# Editing a nanobody against a DUF7768 domain

A tryptophan flanked by an arginine and a leucine lies just past a strand of the target, a DUF7768 domain-containing protein from [Ochrobactrum] quorumnocens. The site around it combines strand, helix and loop. Every structure and every verdict on binding here is computed, and none is measured.

Target sequence: MDGYTILQERCNDNEQPLVIIETPYSGDVEANTAYARVGLLDSLRRGEAPIVSHLLHTQVLDNMRPDERSLGIKAGLAWYQAATKCVVYTDRGISGGTERGIDRAEQHGVAIECRWLEKNAWLAGENSEQH

Starting nanobody: EVQLVESGGGLVQAGESLRLSCAASGSIKRILVMGWYRQPPGKQREGVAAIQLNGDTVYAESVKGRFAISKANAKNTVYLQMNSLRPEDTAVYYCKVLAGPRTYWGQGTQVTVSS

Residues are numbered sequentially along each chain, without an antibody numbering scheme. Each mutant is a nanobody built from the best design so far and compared with it.

## 1. Positions 33 and 52

Binder Val33, in CDR1, rests against target Trp122. Gln52, in CDR2, contacts the target's Cys114 and Trp116 and hydrogen-bonds to its Arg115 backbone. Is changing valine 33 to glutamate and glutamine 52 to asparagine neutral for predicted binding?

No, it is predicted to be highly beneficial, and both edits carry forward. Glu33 hydrogen-bonds to target Thr90, Trp116 and Trp122, while the shorter Asn52 bonds to the target backbone at Cys114. Binder Lys29 also gains a salt bridge with target Asp103. Better polar pairing probably helps, though neither edit can be credited alone.

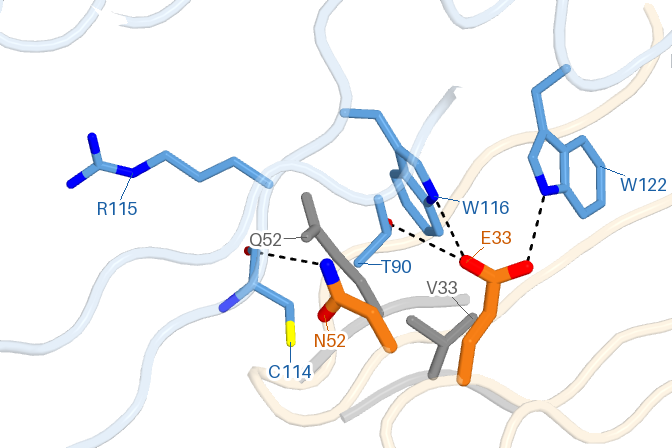
Valine 33 to glutamate and glutamine 52 to asparagine near target Thr90, Cys114, Trp116 and Trp122, with old side chains gray, new ones orange and target residues blue. Each close-up shows one of several predicted models, with close polar atoms joined by dashes; the text follows the consensus of the predictions, so the two can differ.

## 2. Positions 52 and 98

Binder Asn52 lies against target Cys114 and Trp116, and Leu98, in CDR3, against target Thr90 and Ile94. Would asparagine 52 to methionine, with leucine 98 to serine, strengthen the modelled grip?

No, the modelled grip weakens greatly. No reliable pose emerges, so the new contacts are unknown. Methionine cannot make asparagine's side-chain hydrogen bonds, and serine gives up hydrophobic surface; either could matter.

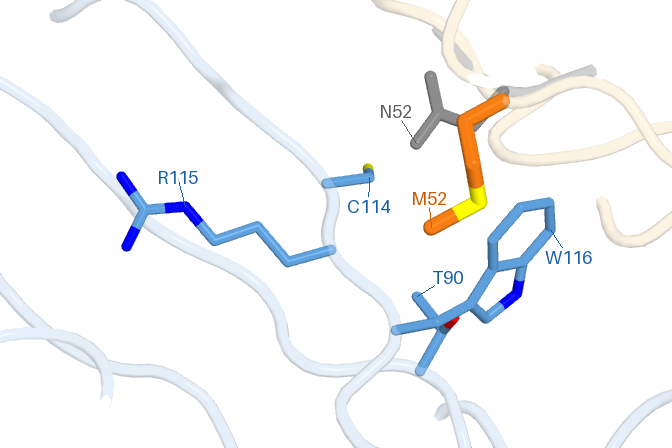
Asparagine 52 to methionine near target Cys114, Arg115 and Trp116.

## 3. Positions 52 and 100

Binder Asn52 bonds to the target's Cys114 backbone, while Gly100, in CDR3, grazes target Ile94 and Glu99. Does asparagine 52 to phenylalanine, with glycine 100 to asparagine, reduce predicted affinity?

Yes, predicted affinity seems to fall sharply. Phe52 contacts target Cys114, Arg115 and Trp116 without the hydrogen bond, and Asn100 only brushes target Ile102. The pose moves, and binder Leu53 and Asn54 lose contacts with the target strand, suggesting that the ring is too bulky.

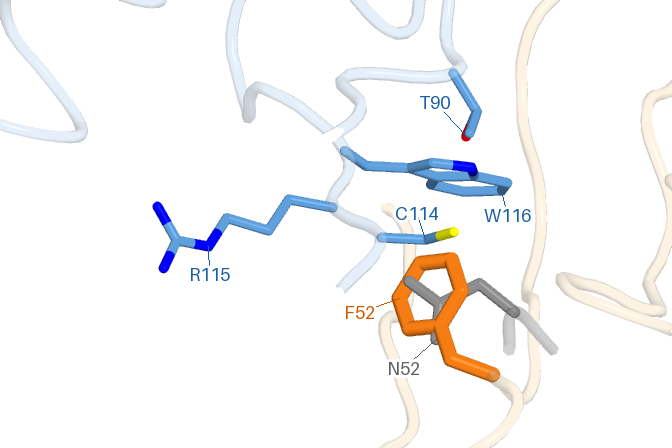
Asparagine 52 to phenylalanine near target Cys114, Arg115 and Trp116.

## 4. Positions 33 and 58

Binder Glu33 hydrogen-bonds to target Thr90, Trp116 and Trp122. Val58, in CDR2, touches target Trp116, Lys119, Trp122 and Leu123. Is glutamate 33 to isoleucine, with valine 58 to alanine, a neutral change in the model?

No, it is predicted to be detrimental. Ile33 keeps the same neighbors but cannot hydrogen-bond to them, and Ala58 reaches only target Trp116. Binder Lys29 also loses its salt bridge. Lost polar pairing and thinner packing may both contribute.

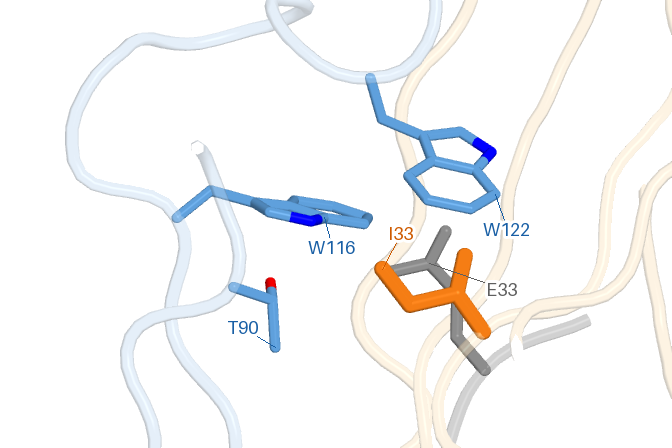
Glutamate 33 to isoleucine near target Thr90, Trp116 and Trp122.

## 5. Positions 52 and 96

Binder Asn52 sits against target Cys114 and Trp116, whereas Lys96, in CDR3, hardly reaches target Trp122. Would asparagine 52 to tyrosine, with lysine 96 to tyrosine, tighten the predicted hold?

No, the predicted hold is far weaker, and the model finds no dependable pose. A ring may again crowd position 52, although the other edit could share the blame.

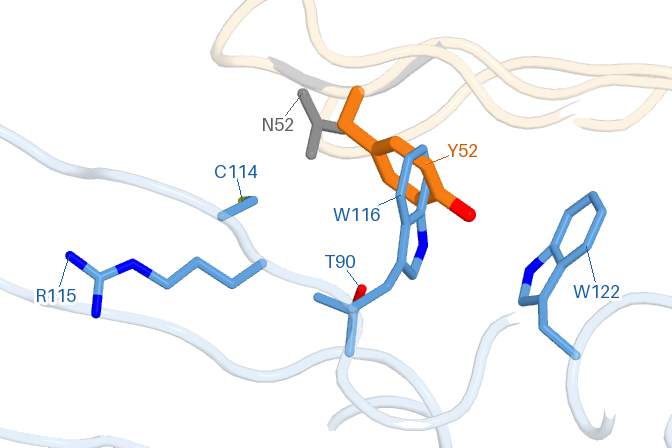
Asparagine 52 to tyrosine, laid onto the earlier design's pose, near target Cys114, Arg115 and Trp116.

## 6. Position 58

Binder Val58 nestles among target Trp116, Lys119, Trp122 and Leu123. Does valine 58 to lysine lower the computed affinity?

No, computed affinity seems to increase, and this becomes the best design so far. Lys58 keeps contact with target Trp116, Lys119 and Trp122 and adds a hydrogen bond to the target's Ala121 backbone. Its long hydrocarbon stem probably supplies the packing while its amine reaches the backbone. The gain comes even though binder Glu33 and framework Tyr37 lose their hydrogen bonds to target Trp122.

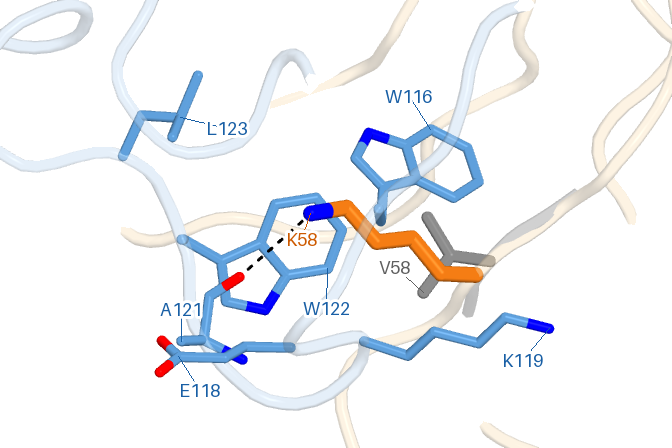
Valine 58 to lysine near target Trp116, Lys119, Ala121 and Trp122.

## 7. Positions 30 and 58

Binder Arg30, in CDR1, leans on target Ile102 and forms a salt bridge with target Glu106. Lys58 bonds to the target's Ala121 backbone. Is arginine 30 to glycine, with lysine 58 to valine, neutral for modelled binding?

No, it is predicted to be highly detrimental. Gly30 scarcely touches target Glu106, Val58 returns to its earlier contacts, and the pose changes. The reversal undoes a known predicted gain, and losing the side chain at 30 probably adds to the cost.

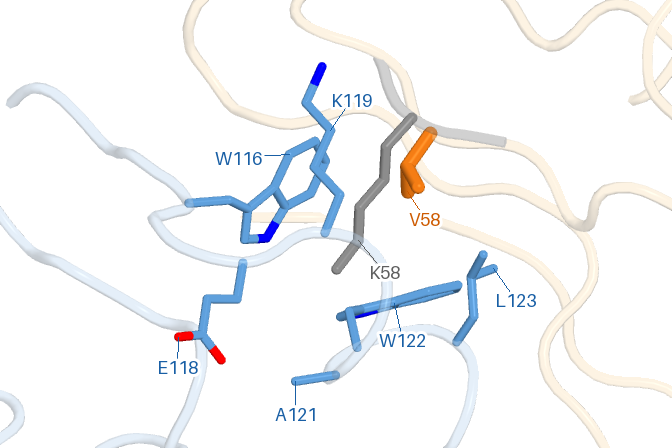
Lysine 58 to valine near target Trp116, Lys119, Ala121, Trp122 and Leu123.

## 8. Positions 30, 100 and 101

Binder Arg30 contacts target Ile102 and Glu106. In CDR3, Gly100 skims target Ile94 and Pro101 presses on target Glu99. Would arginine 30 to isoleucine, glycine 100 to serine and proline 101 to serine strengthen the expected grip?

Yes, the expected grip strengthens, and all three edits are kept. Ile30 and Ser100 both meet target Ile102, while Ser101 only grazes target Ile94 and Glu99. Binder Tyr37 gains contact with target Ala124. Covering Ile102 may more than repay the lost salt bridge, but the edits cannot be separated.

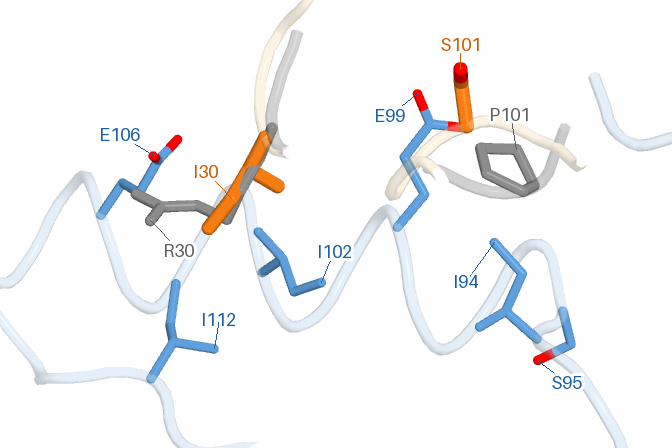
Arginine 30 to isoleucine and proline 101 to serine near target Ile94, Glu99, Ile102 and Glu106.

## 9. Position 51

Binder Ile51, in CDR2, makes only glancing contact with target Trp116. Does isoleucine 51 to glutamate reduce predicted affinity?

No, predicted affinity seems steady, and the best design so far keeps its isoleucine. Glu51 touches the same tryptophan just as lightly, so this side chain probably contributes little to the interface.

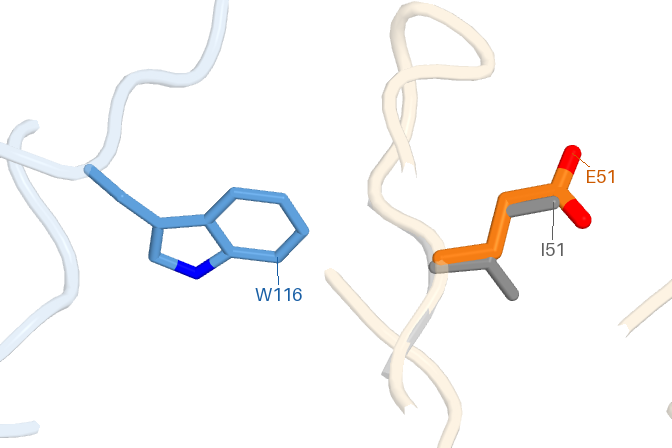
Isoleucine 51 to glutamate near target Trp116.

## 10. Positions 52, 59 and 96

Binder Asn52 now contacts target Cys114 and Trp116 without its earlier hydrogen bond. Tyr59, in CDR2, brushes target Trp122, and Lys96 brushes target Leu123. Are asparagine 52 to lysine, tyrosine 59 to tryptophan and lysine 96 to aspartate together neutral in the model?

No, they are predicted to be very harmful, and no trustworthy pose results. The loss fits limited room at 52, but three simultaneous edits leave the cause open.

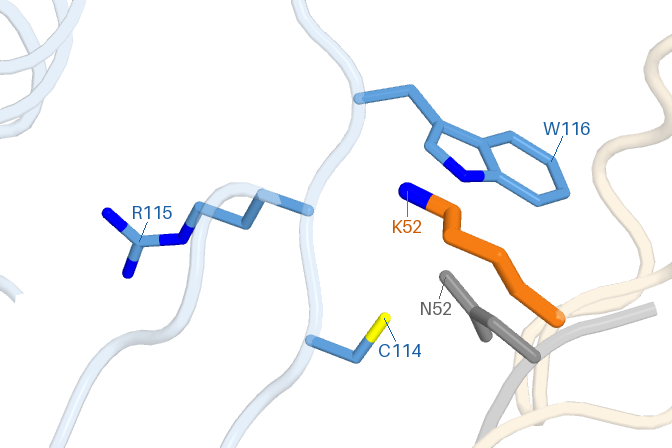
Asparagine 52 to lysine near target Cys114, Arg115 and Trp116.

## 11. Positions 54, 58 and 96

Binder Asn54, in CDR2, hydrogen-bonds to the target backbone at Cys114, as Lys58 does at Ala121. Lys96 just reaches target Leu123. Would asparagine 54 to proline, lysine 58 to isoleucine and lysine 96 to tyrosine firm up the modelled grip?

No, the modelled grip becomes much weaker. Pro54 only skims the target strand, and Ile58 preserves packing without the hydrogen bond. Tyr96 bonds to target Trp122, but this apparently cannot offset losing the anchors to the target backbone.

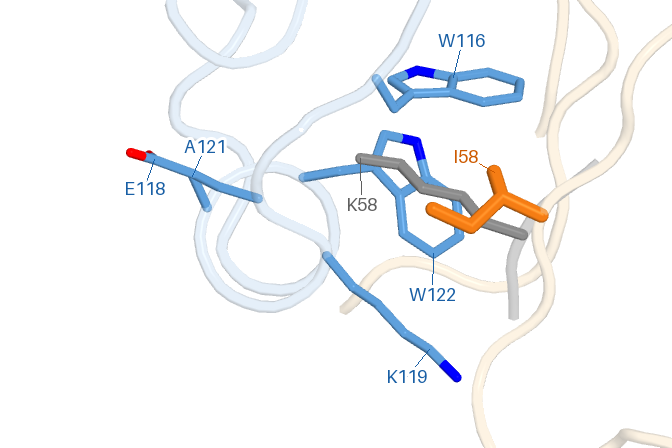
Lysine 58 to isoleucine near target Trp116, Lys119, Ala121 and Trp122.

## 12. Positions 33, 59 and 100

Binder Glu33 hydrogen-bonds to target Thr90 and Trp116, Tyr59 grazes target Trp122, and Ser100 rests on target Ile102. Do glutamate 33 to glutamine, tyrosine 59 to alanine and serine 100 to aspartate lower the expected affinity?

Yes, expected affinity seems to drop steeply. Gln33 keeps the hydrogen bonds and Ala59 stays peripheral, but Asp100 leaves target Ile102 for the edge of target Glu99. The binder moves, and its Lys58 loses the backbone bond. Repulsion between the acids, or the missing charge at 33, could be responsible.

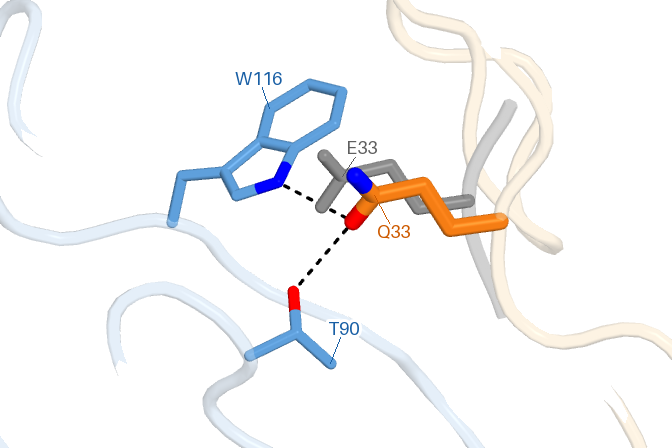
Glutamate 33 to glutamine near target Thr90 and Trp116.

## 13. Positions 56, 58 and 101

Binder Asp56, in CDR2, lightly touches target Cys114 and Trp116. Lys58 bonds to the target's Ala121 backbone, and Ser101 skims target Ile94 and Glu99. Are aspartate 56 to serine, lysine 58 to glutamate and serine 101 to phenylalanine neutral for predicted binding?

No, they are predicted to be severely detrimental, with no credible pose. Glutamate cannot donate a hydrogen bond as lysine does, which is one plausible cause among the three edits.

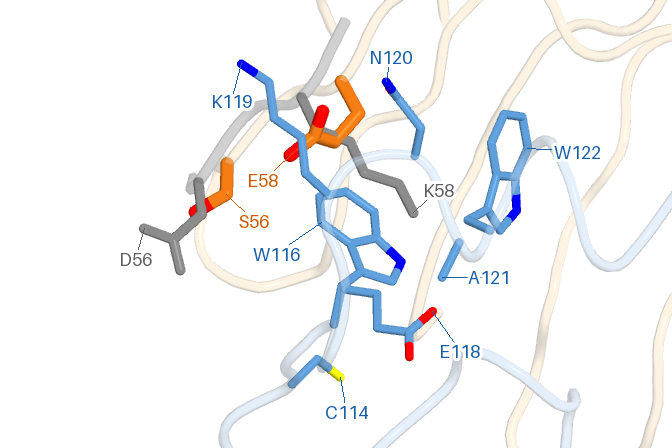
Lysine 58 to glutamate and aspartate 56 to serine near target Cys114, Trp116, Lys119, Ala121 and Trp122.

## 14. Position 52

Binder Asn52 fits against target Cys114 and Trp116. Would asparagine 52 to methionine, on its own, strengthen the computed grip?

No, the computed grip weakens greatly. Met52 adds contact with target Arg115, yet binder Leu53 leaves target Ile112, and Tyr37 leaves target Leu123 and Ala124. This isolates the cost to position 52, where a longer side chain seems to disturb the surrounding fit.

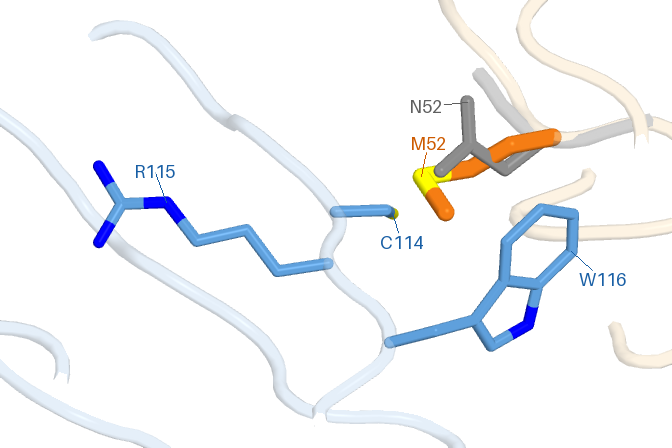
Asparagine 52 to methionine near target Cys114, Arg115 and Trp116.

## 15. Positions 33 and 53

Binder Glu33 bonds to target Thr90 and Trp116, and Leu53, in CDR2, covers target Ile112 and Cys114. Does glutamate 33 to histidine, with leucine 53 to methionine, reduce predicted affinity?

Yes, predicted affinity seems to decrease sharply. Both new residues keep their predecessors' partners, hydrogen bonds included, so the local contacts explain little. Binder Tyr37 does lose target Leu123 and Ala124, and the missing charge at 33 may matter.

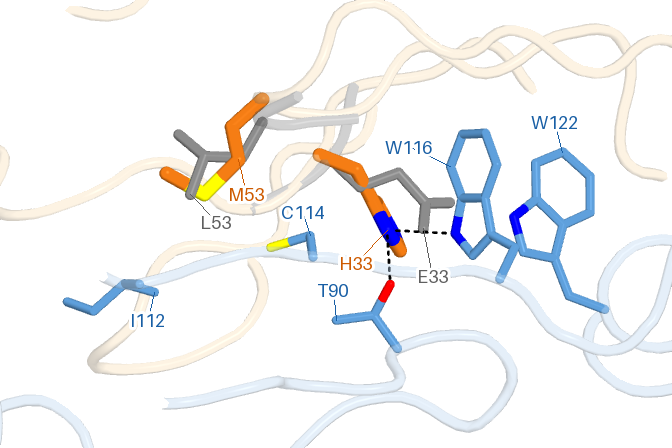
Glutamate 33 to histidine and leucine 53 to methionine near target Thr90, Ile112, Cys114 and Trp116.

## What the predictions favor

The best design overall is mutant 8, which carries Ile30, Glu33, Asn52, Lys58, Ser100 and Ser101. It is predicted to bind far better than the start, and its interface is modelled with confidence.

Final nanobody: EVQLVESGGGLVQAGESLRLSCAASGSIKIILEMGWYRQPPGKQREGVAAINLNGDTKYAESVKGRFAISKANAKNTVYLQMNSLRPEDTAVYYCKVLASSRTYWGQGTQVTVSS

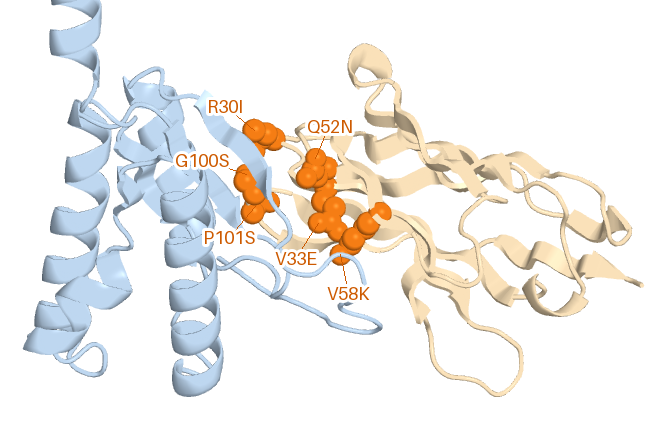
The whole final complex, with the target pale blue, the binder pale orange and side chains that differ from the start as orange spheres.

The predictions favor a binder that surrounds target Trp116 with close packing and well-placed polar groups. Single edits give the firmest evidence: compact asparagine suits binder position 52, and lysine at 58 lies along the target's tryptophans while reaching its Ala121 backbone. Glutamate appears preferred at 33, facing target Thr90 and Trp116, although it is never tested alone.

Around this center, binder Leu32, Leu53 and Asn54 meet the target strand, Tyr37 covers the target loop from Trp122 to Ala124, and Leu98 meets target Thr90 and Ile94. On the target helix, the favored design puts Ile30 and Ser100 against Ile102 and pairs Lys29 with Glu99 and Asp103.

The predictions argue against larger side chains at binder position 52 and against giving up the hydrogen-bond donor at 58. More tentatively, they discourage replacing Glu33, or placing glycine at 30, proline at 54 or an acid at 100.